Interviewer: The target is phosphohistidine phosphatase from Asanoa, with this sequence: MWMERQSGKLGAMSERRILLVRHAKADRPEGVGDVDRPLTARGHADAGAIGAWLAHRDYRPDLVICSPSKRTRQTWHGIALGLADAAGEQAPAPEVDYRDEVYDGEGTDLIDLIQGVDDVVNTVMIIGHNPSVSEASELFDPASAGDLRTSGVAAHAYAGEWDECGPGTAPLLETHTARG

The starting minibinder is: DEERARGRRYMSAFVRMMVDVYEIPREELREVLAEVGRAIPEGASPEELRRIMRDLFESKGEPFAEAYEAALGADTDEALDTLLRYLAEKYRSQ

A model of the two together, with the target as the first chain:
Amino acid sequence: MWMERQSGKLGAMSERRILLVRHAKADRPEGVGDVDRPLTARGHADAGAIGAWLAHRDYRPDLVICSPSKRTRQTWHGIALGLADAAGEQAPAPEVDYRDEVYDGEGTDLIDLIQGVDDVVNTVMIIGHNPSVSEASELFDPASAGDLRTSGVAAHAYAGEWDECGPGTAPLLETHTARG
Amino acid sequence: DEERARGRRYMSAFVRMMVDVYEIPREELREVLAEVGRAIPEGASPEELRRIMRDLFESKGEPFAEAYEAALGADTDEALDTLLRYLAEKYRSQ
Repeated sequence: MWMERQSGKLGAMSERRILLVRHAKADRPEGVGDVDRPLTARGHADAGAIGAWLAHRDYRPDLVICSPSKRTRQTWHGIALGLADAAGEQAPAPEVDYRDEVYDGEGTDLIDLIQGVDDVVNTVMIIGHNPSVSEASELFDPASAGDLRTSGVAAHAYAGEWDECGPGTAPLLETHTARG
Repeated sequence: DEERARGRRYMSAFVRMMVDVYEIPREELREVLAEVGRAIPEGASPEELRRIMRDLFESKGEPFAEAYEAALGADTDEALDTLLRYLAEKYRSQ
């Protein structure tokens, strides 16, 4: 229970957010290496649905940390299309940072990336793969089931400095599996 | 108006996808989108809008054919239609 002592409203301590996203359903066409596997048609629909859901929940990222693989890039752009389609709101173009560690690292590597996030960022989203995205969610909050499905999102609250982010420091707000 | 603003937002996100994922040079993409916009007749139905885009993108080959399928998959008919009507308005008057 970290709180608080300064901000004007005690209930506002959870203003920062960490969004952990497992890429949408991917295909495996013959002759295509793993890094180049594209989404299926269903995967594209689900990625758009993630964006629509994020807009509905007002979970708009300021920074996206994304695996460089095709399926994670396609998931991000499906999310961006869904966010752009949402009515009436600011439709920010977040900074997007492609990091190899999201492709080939573990859950602790994802937490390490979050520790390096600039202090102007309020909401960071990681778009990656299992097991690492699910591992990071469980590390942040052991109450997390830690088994995201494709197009799954785990939203975590955070109320500290980014460089102090670590295991047990980001309570789970909710999980959602988007289907388009 | 709001419909026009929505079209601009979706256009921007679509262009970023095309450049980033499909590595289509921005100038080439602009030319193809202008061609789509000019091809759309006044009063086109939603189905006609999508057919025109599909036919033009497929006529350019890969990666345009794959990119069309990705956009169709990630979108509801209404949002893609909004992009297409925006293109028609923008390029018909130019």

Designer: All structures and outcomes here are computed predictions, untested by experiment.

Interviewer: With the starting design as the baseline, how would you characterise the outcome of M17Y?

Designer: Predicted binding is greatly impaired. M17, in the binder's first helix, rests against target H77. With tyrosine there is no reliable pose, which suggests that a bulky, rigid ring fits poorly where flexible methionine sits.

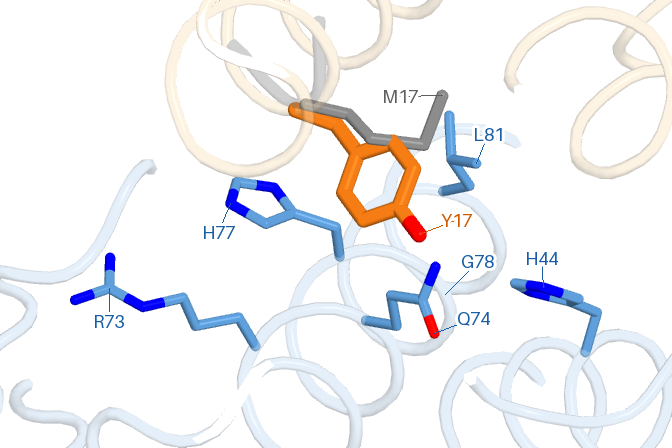
M17Y laid onto the baseline's pose, with the old side chain gray, the new one orange and target residues, including Q74, H77 and L81, blue. Each close-up shows one of several predicted models, with close polar atoms joined by dashes; the description keeps to bonds found in a majority of the models.

Interviewer: Does R9M weaken or strengthen predicted binding?

Designer: It weakens it sharply. R9, also in the first helix, hydrogen bonds to the backbone of target A84 and A86 and lies against A84. Methionine's side chain cannot donate those bonds, which may be why this design has no dependable placement.

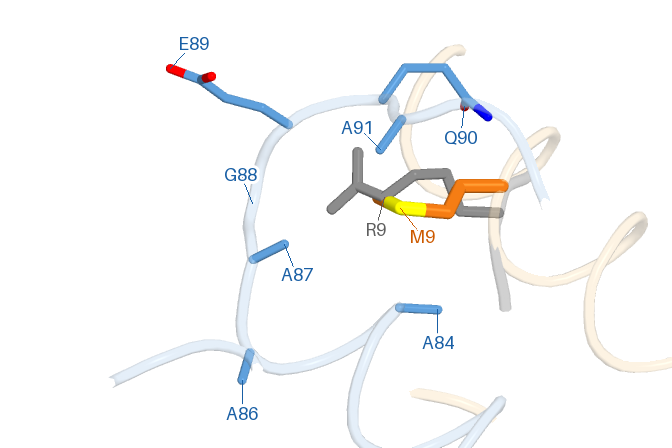
R9M beside target A84, A86 and Q90.

Interviewer: V21L: keep or toss?

Designer: Toss; modelled binding is far worse. V21 in the first helix contacts target R73 and H77. Leucine keeps these and reaches Q74 too, but binder D20 stops packing against target Y98. The larger side chain may disturb its neighbour's fit, so an added contact need not be a gain.

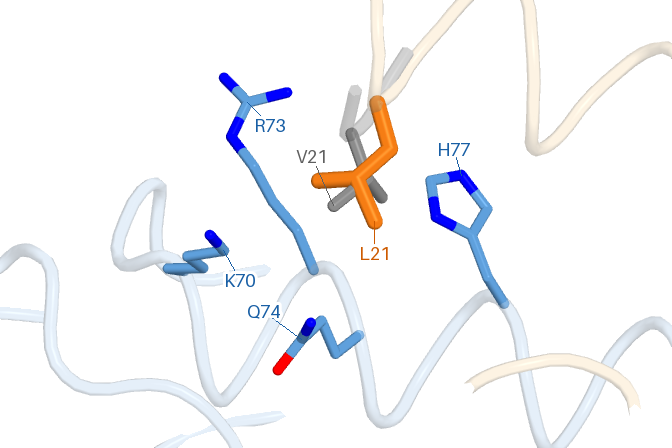
V21L with target K70, R73, Q74 and H77.

Interviewer: Does R9Y leave binding intact?

Designer: No, it is predicted to impair it severely. Arginine's bonds to the target backbone at A84 and A86 give way to an uncertain pose. Since methionine and tyrosine both fare badly, this position probably needs arginine's combination of reach and hydrogen bond donors.

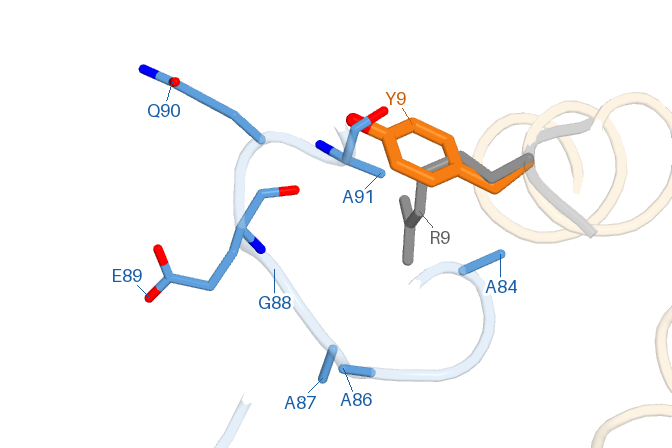
R9Y laid onto the baseline's pose, near target A84, A86 and Q90.

Interviewer: How would you describe the outcome of Y10L?

Designer: Predicted binding improves, and this design becomes the baseline. Tyrosine at this first-helix position leans on target L81, whereas leucine lies against A84 and D85. Binder D75 also stops sitting close to the like-charged target D85. A better local fit, less repulsion, or both could account for the gain.

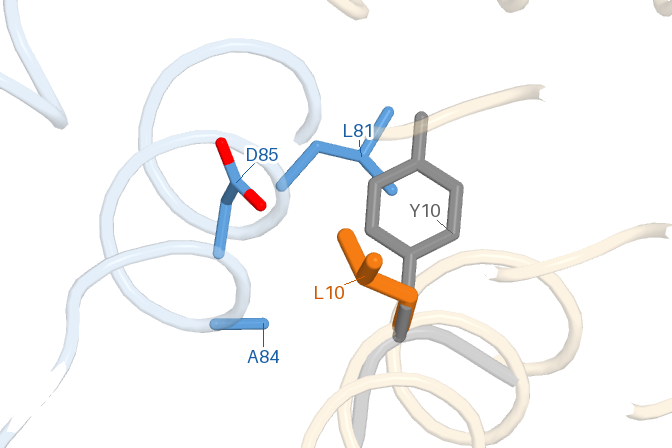
Y10L with target L81, A84 and D85.

Interviewer: Is A70E expected to weaken or strengthen binding?

Designer: To weaken it greatly. A70, in the binder's fourth helix, only grazes target H44, and with glutamate the complex has no convincing arrangement. A long, charged side chain may be hard to accommodate there.

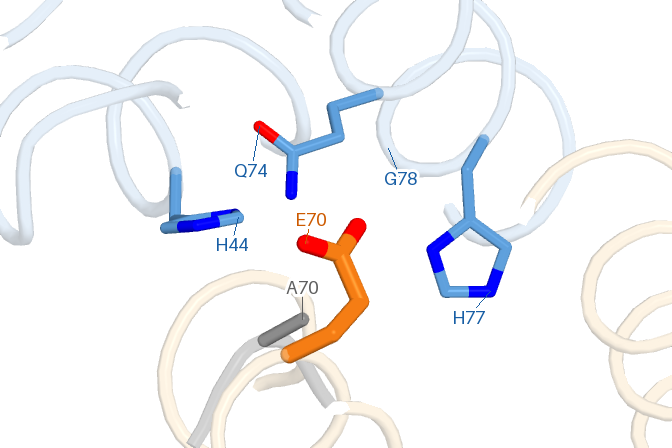
A70E near target H44, Q74, H77 and G78.

Interviewer: S12D together with L29A: keep or toss?

Designer: Keep; computed binding improves, and both replacements enter the baseline. Neither position 12 in the first helix nor 29 in the second touches the target consistently, before or after. Elsewhere, binder R6 gains packing against target D85, while binder A13 loses it against target L81. These contacts don't clearly explain the gain, and neither replacement can be credited alone.

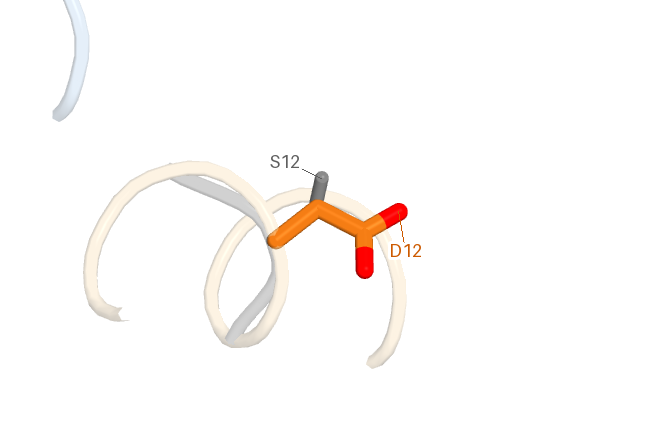
S12D, with no target residue near enough to draw.

Interviewer: On this baseline, does A70E leave binding intact?

Designer: No, predicted binding again falls steeply. Alanine still just brushes target H44, and glutamate again leaves the pose unresolved. The same result on two backgrounds points to a local problem with glutamate.

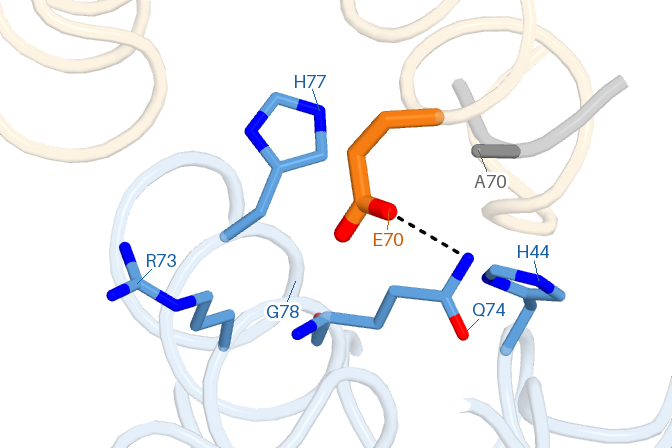
A70E with target H44, R73, Q74 and H77.

Interviewer: Characterise the design with L10R and D20Q.

Designer: Modelled binding is much worse, with no trustworthy pose. In the baseline, L10 meets target A84 and D85. D20, further along the same helix, forms a salt bridge with target R73 and hydrogen bonds with H77 and Y98, packing against them too. Arginine puts charge into a packing position and glutamine removes the salt bridge's negative partner, so either or both could be responsible.

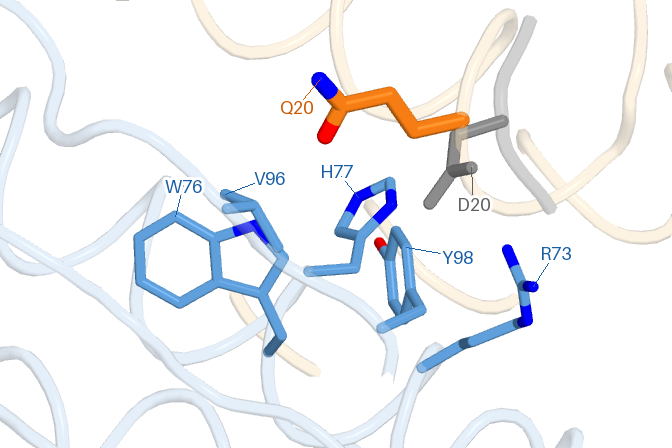
D20Q with target R73, H77 and Y98.

Interviewer: Does L10A weaken or strengthen binding?

Designer: It weakens predicted binding substantially. Leucine sits against target A84 and D85, but alanine only skims L81 and A84, and a hydrogen bond from binder R9 to target Q90 disappears. Alanine seems too short and tyrosine less well shaped for this spot, leaving medium-sized leucine the best fit of the three.

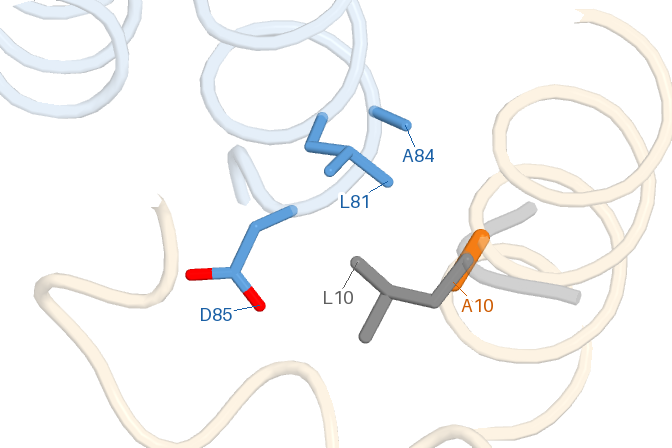
L10A beside target L81, A84 and D85.

Interviewer: Would you keep or toss R6Y with D77K?

Designer: Toss; expected binding is far poorer, and the binder has no reliable placement. R6 in the first helix packs against target D85, forms a salt bridge with it and hydrogen bonds to its backbone. Binder D77, in the fifth helix, puts a negative charge near that same aspartate, so lysine looks helpful on paper. Losing the arginine may outweigh any such benefit, but this design cannot separate the effects.

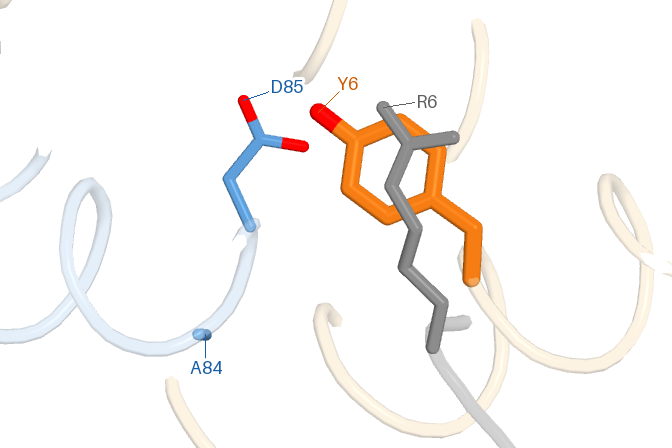
R6Y beside target A84 and D85.

Interviewer: Do M17H and A71V together leave binding intact?

Designer: No, they badly impair it in the prediction. Histidine still touches target H77, as methionine does, and valine in the fourth helix turns alanine's glancing contact with target L81 into packing. However, binder R9 loses its hydrogen bond to target Q90. These modest shifts don't readily explain so large a drop or reveal which replacement causes it.

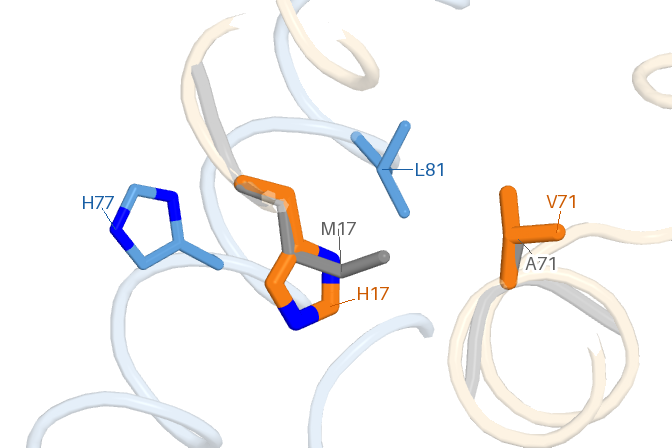
M17H and A71V with target H77 and L81.

Interviewer: What is the binding outcome of Y22W?

Designer: A large predicted loss. Y22 in the first helix hydrogen bonds to target Q74, while the tryptophan design has no settled pose. Tryptophan is larger and lacks tyrosine's hydroxyl, and either difference could matter.

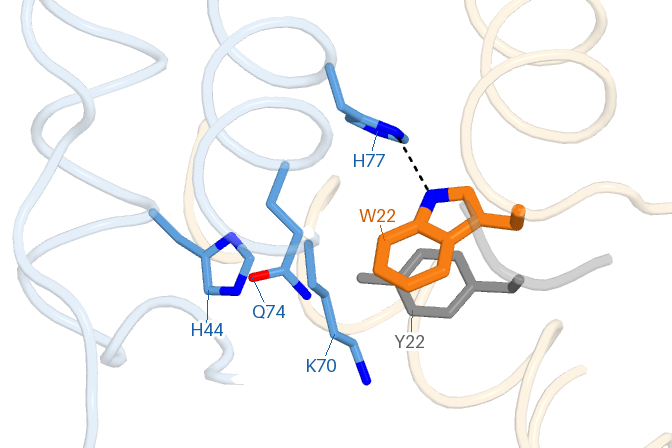
Y22W near target H44, K70, Q74 and H77.

Interviewer: Does I52A weaken or strengthen binding?

Designer: Neither; predicted binding is about steady. Position 52 lies in the binder's third helix and makes no lasting target contact as either isoleucine or alanine. The baseline keeps isoleucine.

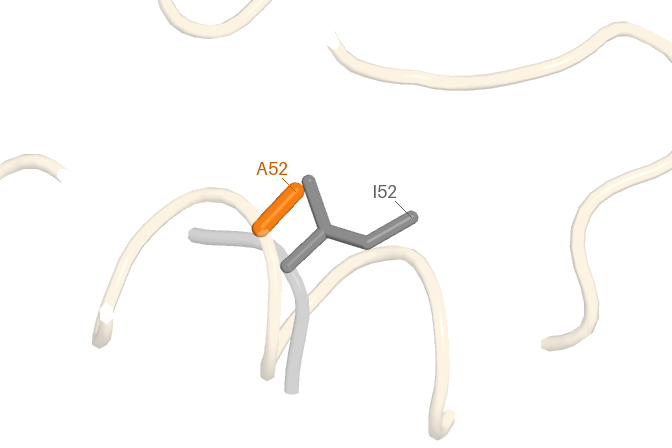
I52A, with no target residue close enough to show.

Interviewer: D75M: keep or toss?

Designer: Keep; modelled binding improves, making this design the baseline. Aspartate in this binder loop has no consistent target contact, whereas methionine settles against target L81. Binder A13 also regains its packing with L81, and binder A70 now rests against target H44. A flexible hydrophobic side chain plausibly suits the leucine surface and helps seat the surrounding helices.

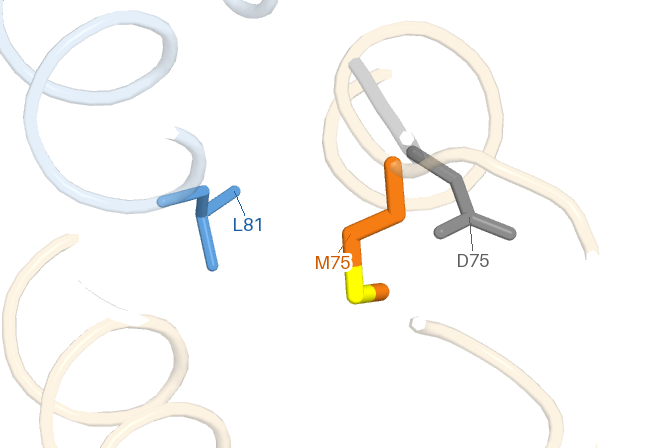
D75M beside target L81.

Interviewer: Does G37A leave binding intact?

Designer: Yes, computed binding is essentially untouched. Alanine generally favours a helix more than glycine does, but neither makes a steady target contact from this second-helix position. The replacement is not carried forward.

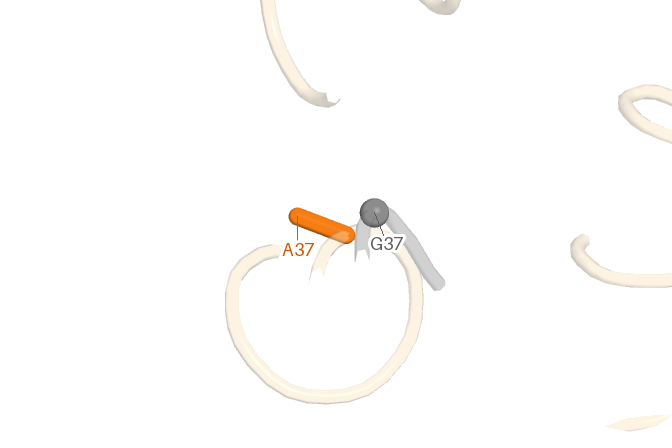
G37A, with no target residue within drawing range.

Interviewer: How would you characterise A70N?

Designer: Predicted binding is about the same, so the baseline retains alanine. Asparagine preserves the packing against target H44 and adds a hydrogen bond to it, which may only repay the cost of shedding water. Its tolerance hints that glutamate's trouble is charge or extra length, although the baselines differ.

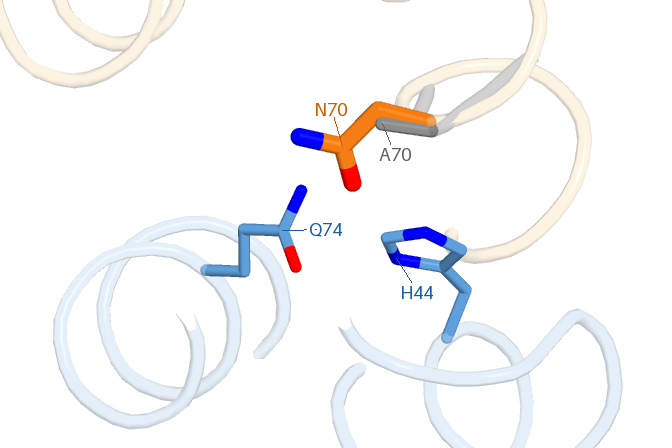
A70N with target H44 and Q74.

Interviewer: Which design is best overall?

Designer: The one carrying Y10L, S12D, L29A and D75M, which has a confidently modelled interface and is predicted to bind far better than the start. Its sequence is: DEERARGRRLMDAFVRMMVDVYEIPREEAREVLAEVGRAIPEGASPEELRRIMRDLFESKGEPFAEAYEAALGAMTDEALDTLLRYLAEKYRSQ

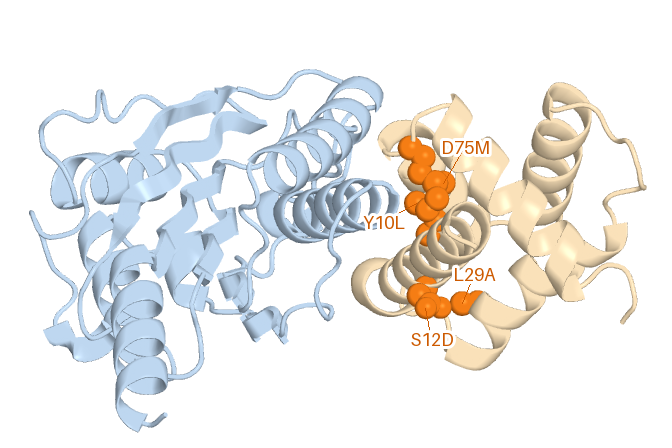
The whole final complex, with the target pale blue, the binder pale orange and side chains that differ from the start as orange spheres.

Interviewer: What does this target want from a binder?

Designer: The predictions favour an interface carried mainly by the binder's first helix. At one end, they favour arginine at 6 for target D85, arginine at 9 for Q90 and the backbone of A84 and A86, and leucine at 10 against A84 and D85. Further along, they favour flexible M17 and compact V21 against target H77, acidic D20 facing target R73 and Y98, and Y22 bonding to target Q74. The cases for R6 and D20 rest on contacts and paired replacements only.

Target L81 appears to suit hydrophobic partners, supplied by binder A13 and M75, and target H44 a small, uncharged residue at binder position 70. Binder E66 pairs with target K70, binder G73 makes a backbone hydrogen bond with target A45, and binder A79 touches target D85, though no replacement tests these.

The predictions argue against tyrosine at 17, enlarging 21 or 22, giving up arginine at 9, shrinking 10 to alanine, or placing glutamate at 70.